# Design review: a nanobody against a Verrucomicrobiota CRM domain-containing protein

The target was a CRM domain-containing protein from Verrucomicrobiota.

Target sequence: MDEPKPLTGAEKKELRGIAQRLKPHVHIGKQGLSETVLAEIEMALTKNGLIKIRFDADRTWIKQYAAEIAQKTQSEHVGGVGKVGIFFRDMPEED

Starting nanobody, numbered sequentially along the chain: ELQLVESGGGLVQAGGSLTVSCAASGFSVSRRALGWSRQAPGKERELVAAISNRGSTDYADTVKGRFTISRDNAKNTLYLQMNSLKPEDTAMYYCAAASMLEEGPPLSSFKYWGQGTQVTVSG

Predicted structure:
């Protein structure tokens, strides 16, 4: 299976626009990016493709969390404002 | 910027076959619902085939069993294979794409359109 194509700038802009209307799918609180939270993120990406994550963490940690999420879930961090991150991953094909 | 460019139209005898293609740029054909519509002179545009962002296909009753929609992720191209062509299939054929994450079908969701390619079926 080939690697997924990178998102284009136009695709990222479209996804950020769609995400404006979304409520957070996952909330990351005091525990940070635990195994349980990663499993929740994984399920949300599989179900939705585009998700919004709310971070209740110091802003200095949010950049590191976003990079770790993208790496561990094989998703792309496509935007975010304040304590919110937006992530995308291609959903599985259906038969 | 999203672009769709159709090609492959032409003149074909009734009963014949033809494949029309749609080259996409600015987005991946695997990431959104795509479709083919057609418009004959004096007629309303009608959607003839669609493929959802998840790969499910749907067809107008008038073309079921004769037309096949498909996409090629590597070439970033959408296809319509048309078999058993009839004079009634004569039309300008347009490629269309929905916004990302829009589930398809139904056929009303298309936002981006190509310029079209003419298919003329004689005999």
């Amino acid at each position: 299976m080939d690697e997924p194509k990178p998102l284009t700038g136009a695709e990222k802009k479209e996804l950020r626009g769609i995400a404006q209307r979304l409520k957070p799918h996952v909330h990351i609180g005091k525990q940070g990016l635990s195994e349980t939270v990663l499993a929740e993120i994984e399920m949300a990406l599989t179900k939705n493709g585009l998700i919004k994550i709310r971070f209740d963490a110091d802003r200095t940690w949010i950049k590191q969390y976003a990079a770790e999420i993208a790496q561990k879930t094989q998703s792309e961090h496509v935007g975010g404002v304040g304590k919110v991150g937006i992530f995308f991953r291609d959903m599985p094909e259906e038969d | 910027e999203l672009q769709l460019v159709e090609s492959g139209g032409g003149l074909v005898q009734a009963g014949g076959s033809l494949t029309v293609s749609c080259a996409a740029s600015g987005f991946s054909v695997s990431r959104r619902a795509l479709g083919w519509s057609r418009q004959a002179p004096g007629k309303e545009r009608e959607l003839v085939a669609a493929i959802s962002n998840r790969g499910s296909t749907d067809y107008a009753d008038t073309v079921k069993g004769r037309f096949t929609i498909s996409r090629d992720n590597a070439k970033n191209t959408l296809y319509l294979q048309m078999n058993s062509l009839k004079p009634e299939d004569t039309a300008m054929y347009y490629c269309a794409a929905a916004s990302m994450l829009e589930e398809g079908p139904p056929l009303s969701s298309f936002k981006y359109w190509g310029q079209g390619t003419q298919v003329t079926v004689s005999g």

All structures and outcomes here were computed, and none was measured in an assay.

## 1. R31S

In silico, the R31S mutant's affinity declined sharply relative to the starting sequence. In CDR1, R31 had formed salt bridges with target E11 and D90, hydrogen-bonded to the backbone of target K5 and rested against target L7. The mutant could not be placed reliably, probably because serine has neither the reach nor the charge to span that acidic pair.

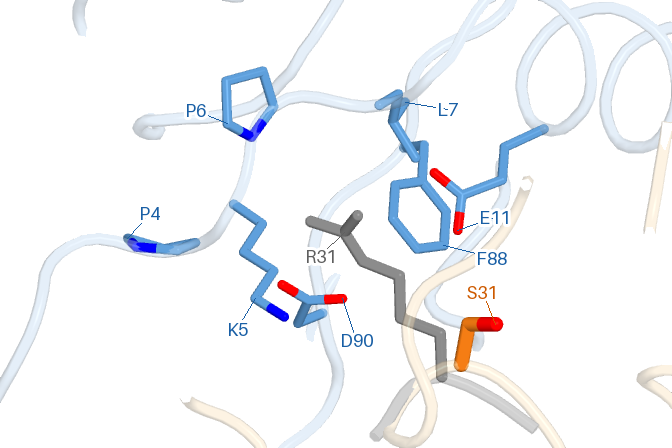
R31S laid onto the parent's pose near target K5, L7, E11 and D90, with the old side chain gray, the new one orange and target residues blue. Throughout, dashed lines are the polar contacts of just the one model drawn; the text counts only contacts that most of the models share.

## 2. L101F

Compared with the parent sequence, L101F came out better in predicted binding. At this CDR3 position, leucine had touched target I18 and L50. Phenylalanine kept L50 and exchanged I18 for target L15, G49 and F88, while binder R31 lost its packing against target D90. The larger ring appeared to fill this hydrophobic patch more fully, and L101F was carried forward.

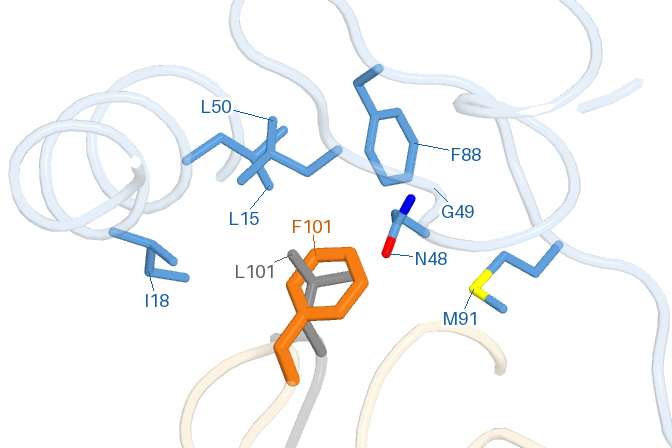
L101F among target L15, I18, G49, L50 and F88.

## 3. G104S

The G104S mutant, set against the parent sequence, was predicted to be an equivalent binder. Neither residue made lasting contact with the target from this CDR3 position, and the loop seemed to tolerate a small side chain. The substitution was not kept.

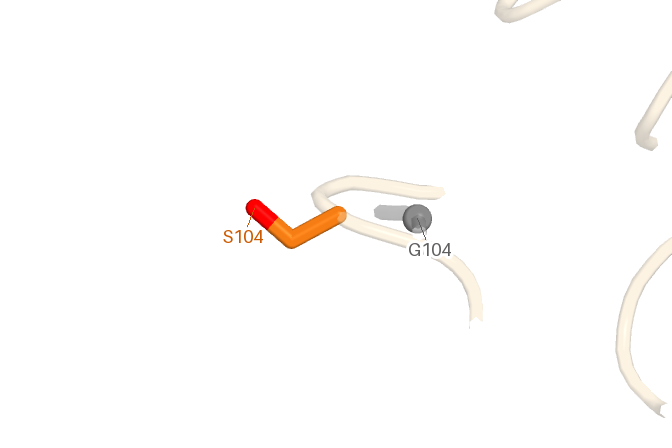
G104S, with no target residue close enough to be drawn.

## 4. S28A/L34M/P105T

Together, S28A/L34M/P105T strengthened the modelled interaction. Binder position 28 in CDR1 kept its hydrogen bond to target E11, which came from the backbone and needed no serine hydroxyl. Positions 34 in CDR1 and 105 in CDR3 had no persistent target contact before or after.

Elsewhere, binder R31 gained a hydrogen bond to the backbone of target P6, and binder F101 lost its contact with target L15. The loops may have settled differently, but no single substitution could be credited. All three were carried forward.

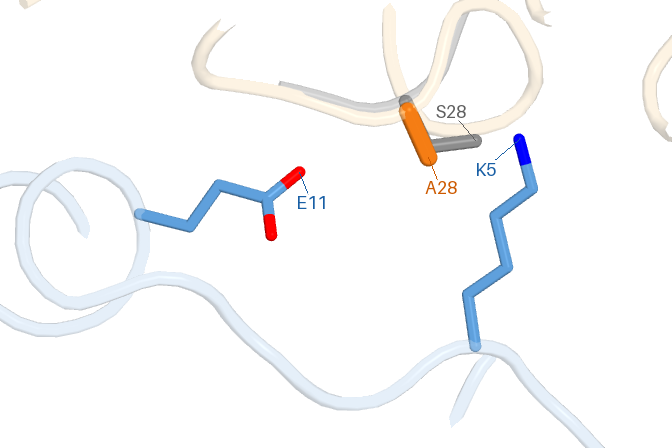
S28A beside target K5 and E11.

## 5. S99R/Y112L

The S99R/Y112L mutant was predicted to bind the target better than the parent sequence. In CDR3, position 99 only grazed target E14, whether as serine or arginine, and position 112 gave up a similarly faint contact with it. Binder framework residue N76 also lost its hydrogen bond to target K5. These contacts did not explain the gain. Both substitutions were carried forward.

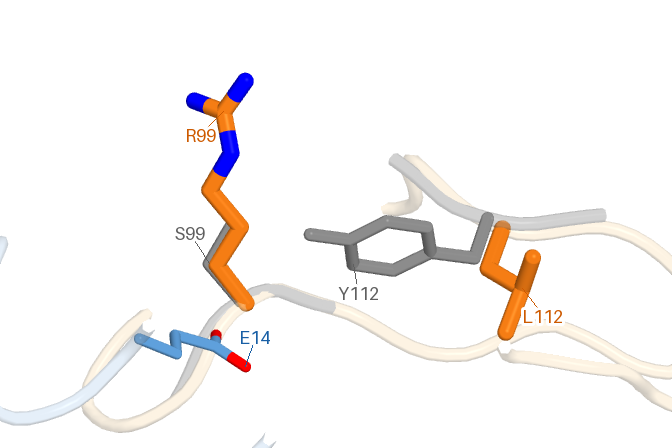
S99R and Y112L near target E14.

## 6. F27Q/R54N/R99M

F27Q/R54N/R99M was evaluated for its effect on binding, and the prediction was strongly unfavorable. Binder F27 in CDR1 had lain against target E11, while binder R99 had been peripheral. In CDR2, R54 had held the target's tail by lying along M91 and E94, hydrogen-bonding to the P92 and E94 backbones and forming a salt bridge with E94.

No credible complex emerged. The short, neutral asparagine at 54 was a plausible cause, although the other substitutions could have contributed. The parent sequence was retained.

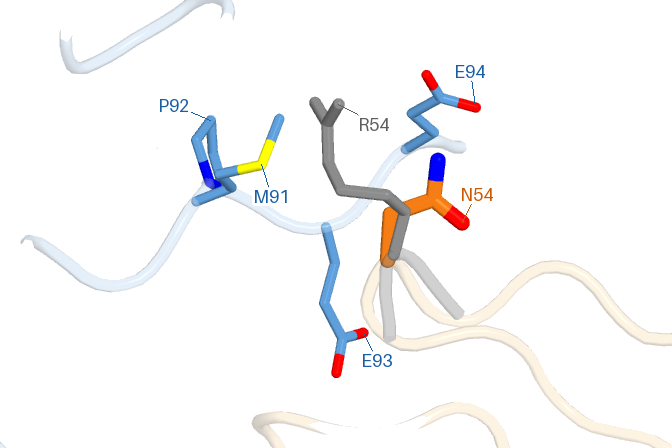
R54N laid onto the parent's pose beside target M91, P92, E93 and E94.

## 7. R31K/R54H

The computed affinity of R31K/R54H fell far below that of the parent sequence. Both arginines had combined salt bridges with hydrogen bonds to the target backbone, and without them the binding mode was uncertain. Lysine keeps the charge but lacks arginine's broad hydrogen-bonding group, and histidine is shorter and mostly neutral. Their effects could not be separated, and neither was kept.

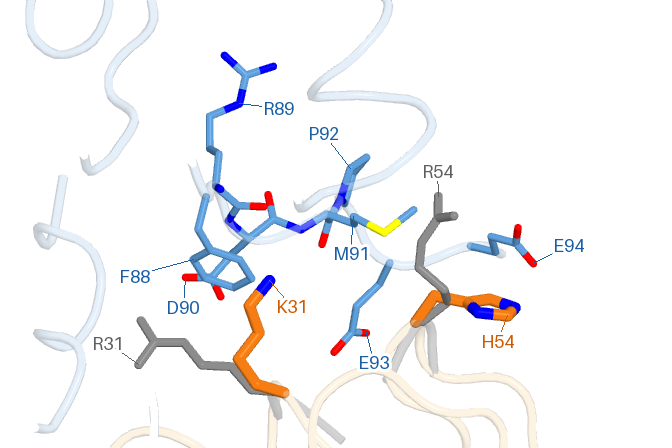
R31K and R54H overlaid on the parent's pose, with target F88 through E94.

## 8. A28V/R54Y

With the parent sequence as reference, predicted binding of A28V/R54Y was far worse. Binder A28 had sat against target K5 while its backbone bonded to target E11, so a branched valine may have crowded that spot. Tyrosine at 54 could not reproduce the salt bridge to target E94. The mutant had no dependable placement and was set aside.

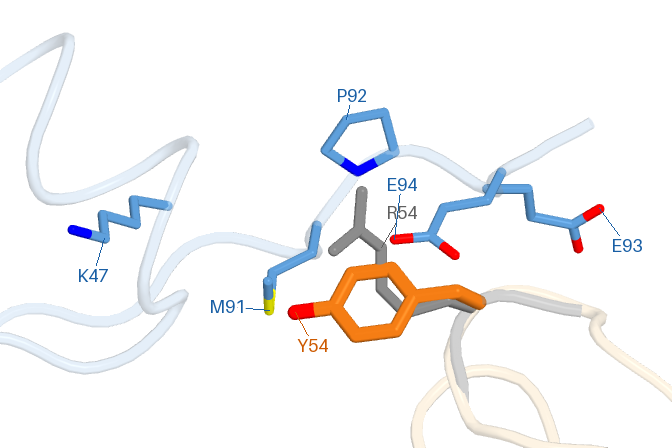
R54Y on the parent's pose, with target K47 and M91 through E94.

## 9. A28Y/R31M/R54W

Set against the parent sequence, A28Y/R31M/R54W was a much weaker binder in the prediction. It put a bulky ring where alanine had met target K5 and removed the positive charges that had paired with target E11, D90 and E94. No convincing complex was found, suggesting that hydrophobic bulk could not replace those polar contacts. None of the substitutions was kept.

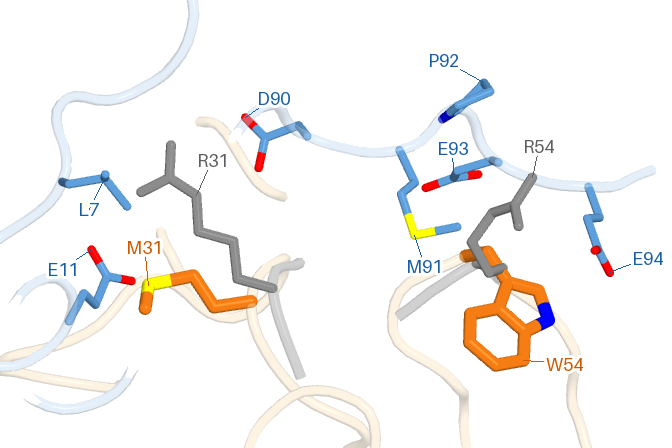
R31M and R54W on the parent's pose near target L7, E11, D90, M91 and E94.

## 10. R54T/R99K

The main point about R54T/R99K was that it greatly weakened the modelled interaction. Lysine preserved the charge at binder position 99, which had hardly met target E14, whereas threonine removed both charge and length from the contact with the target's tail. R54T was thus the likelier reason that no well-defined complex remained. The parent sequence stayed unchanged.

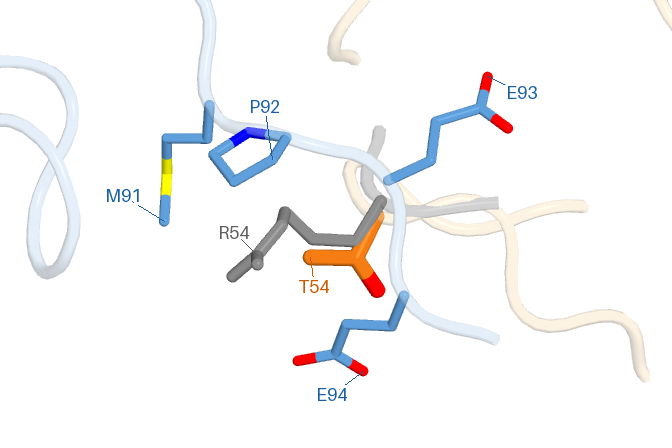
R54T laid onto the parent's pose alongside target M91 through E94.

## 11. F101W

F101W was predicted to bind the target far worse than the parent sequence. Phenylalanine had fitted against target G49, L50 and F88, but the tryptophan mutant could not be positioned with confidence. Since leucine had been accommodated and phenylalanine preferred, the patch probably had a size or shape limit that the indole exceeded. F101 stayed.

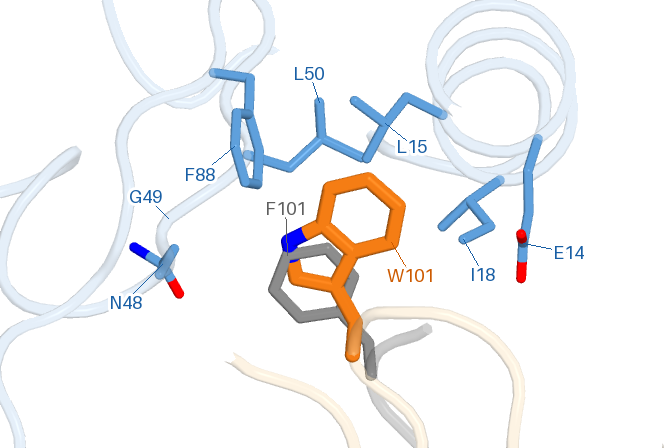
F101W on the parent's pose among target L15, I18, G49, L50 and F88.

## 12. R99S

The reversion R99S was assessed for binding, and the computed verdict was neutral. Serine brushed target E14 just as arginine had, although binder R31 lost its packing against target D90. The charge at 99 therefore seemed dispensable, which pointed to Y112L as the likelier source of the gain in mutant 5. The parent sequence kept R99.

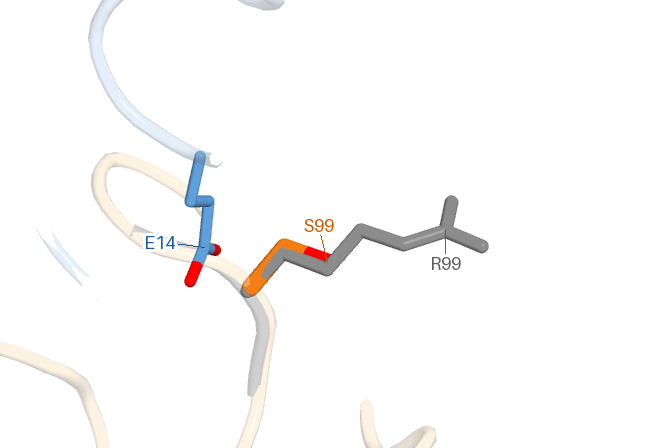
R99S near target E14.

## 13. R54K/L112Y

In silico, the affinity of R54K/L112Y declined relative to the parent sequence. Binder K54 kept the backbone hydrogen bond and packing with target E94, but lost the salt bridge and the contacts with target M91 and P92. Binder position 112 made no lasting contact with either side chain.

The lost contacts suggested that charge alone was insufficient at 54, though restoring Y112 may also have undone an earlier gain. Neither substitution was kept.

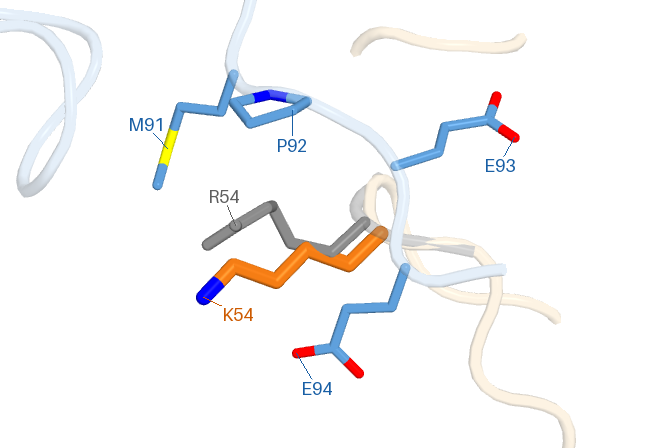
R54K beside target M91, P92, E93 and E94.

## 14. N53D/R99S/F101Y

Against the parent sequence, N53D/R99S/F101Y came out far worse in predicted binding. N53 in CDR2 had only skimmed target M91, but aspartate there would bring a negative charge near the acidic tail. Tyrosine at 101 would add a hydroxyl near the nonpolar target residues L50 and F88. Either could explain the lack of a reliable complex, given that R99S alone had been neutral. The mutant was dropped.

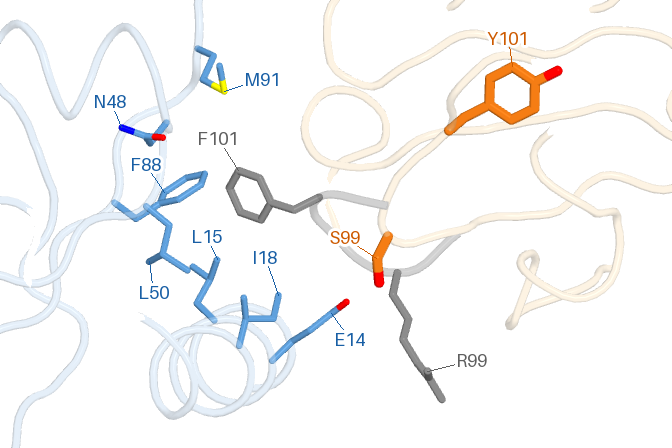
F101Y and R99S on the parent's pose near target E14, L15, I18, L50 and F88.

## 15. S52N

The S52N mutant was expected to bind about as well as the parent sequence. Neither serine nor asparagine engaged the target consistently from this CDR2 position, which probably explained the tolerance so close to binder R54. The substitution was not carried forward.

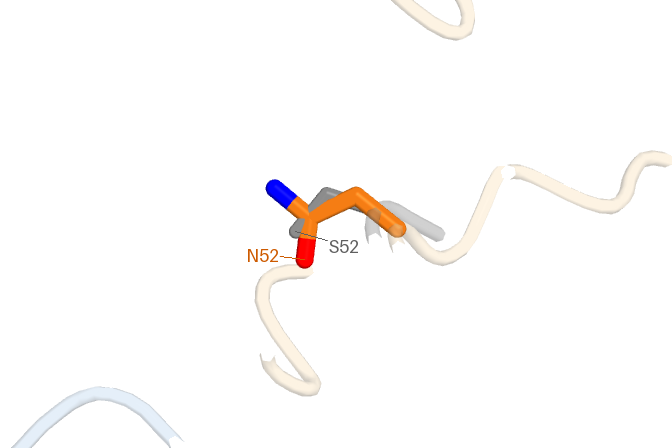
S52N, with no target residue near enough to be shown.

## 16. R54L

R54L severely weakened the predicted interaction, and the mutant had no trustworthy placement. Leucine could offer a nonpolar surface to target M91, but its side chain could neither hydrogen-bond to target P92 nor pair with target E94. This substitution isolated position 54 and supported the inference that losing its arginine had hurt the earlier combinations. R54 was retained.

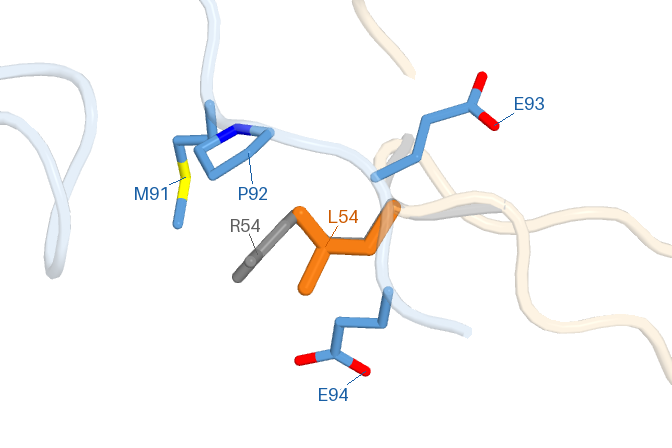
R54L overlaid on the parent's pose with target M91 through E94.

## 17. R32Y/R99S/F101L

When R32Y/R99S/F101L was evaluated, its predicted effect on binding was strongly unfavorable. R32 in CDR1 had formed a salt bridge with target E14, and binder F101 had covered target G49, L50 and F88. The mutant gave no clear binding mode and was not kept.

The starting design had formed a modelled complex with both S99 and L101, so suspicion fell on the lost charge at 32, perhaps compounded by the smaller leucine. R32Y was not tested alone.

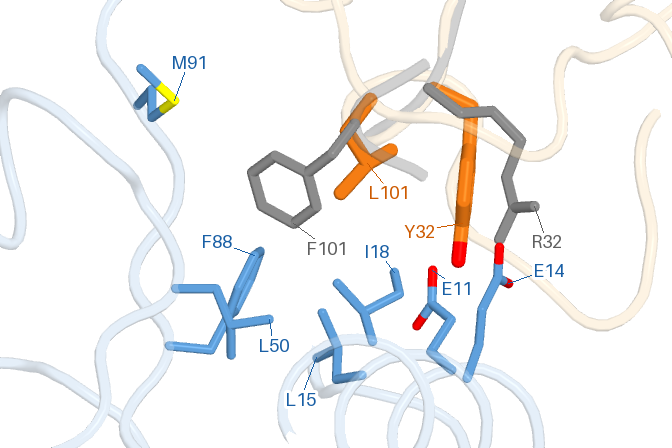
F101L and R32Y on the parent's pose near target E11, E14, I18, L50 and F88.

## Final design and target preferences

The best design was mutant 5, which carried S28A/L34M/S99R/L101F/P105T/Y112L relative to the start. Its predicted binding was far better than the starting nanobody's, although confidence in the modelled interface was only moderate.

Final sequence: ELQLVESGGGLVQAGGSLTVSCAASGFAVSRRAMGWSRQAPGKERELVAAISNRGSTDYADTVKGRFTISRDNAKNTLYLQMNSLKPEDTAMYYCAAARMFEEGTPLSSFKLWGQGTQVTVSG

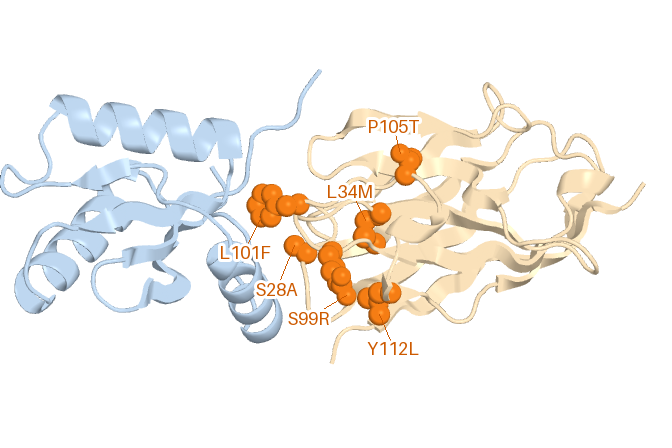
The whole final complex, with the target pale blue, the binder pale orange and side chains that differ from the start as orange spheres.

The predictions favored binder arginines facing the target's acidic residues. The evidence was clearest for R31, against target E11 and D90, and R54, along the target's tail from M91 to E94. Support for R32 against target E14 was less direct. The salt bridge from framework R71 to target E93 persisted but was never tested, as did the packing of binder M100 against target E14, L15 and F88.

On the target's hydrophobic patch around L50 and F88, the predictions preferred phenylalanine at binder position 101 to leucine and strongly disfavored tryptophan. Small residues were compatible with position 28, whose backbone met target E11, and leucine appeared useful at 112 for reasons the contacts did not reveal. Binder positions 52, 99 and 104 tolerated the single substitutions tried. Above all, the predictions argued against replacing R31 or R54 or enlarging F101 and, more tentatively, against adding negative charge beside the target's tail.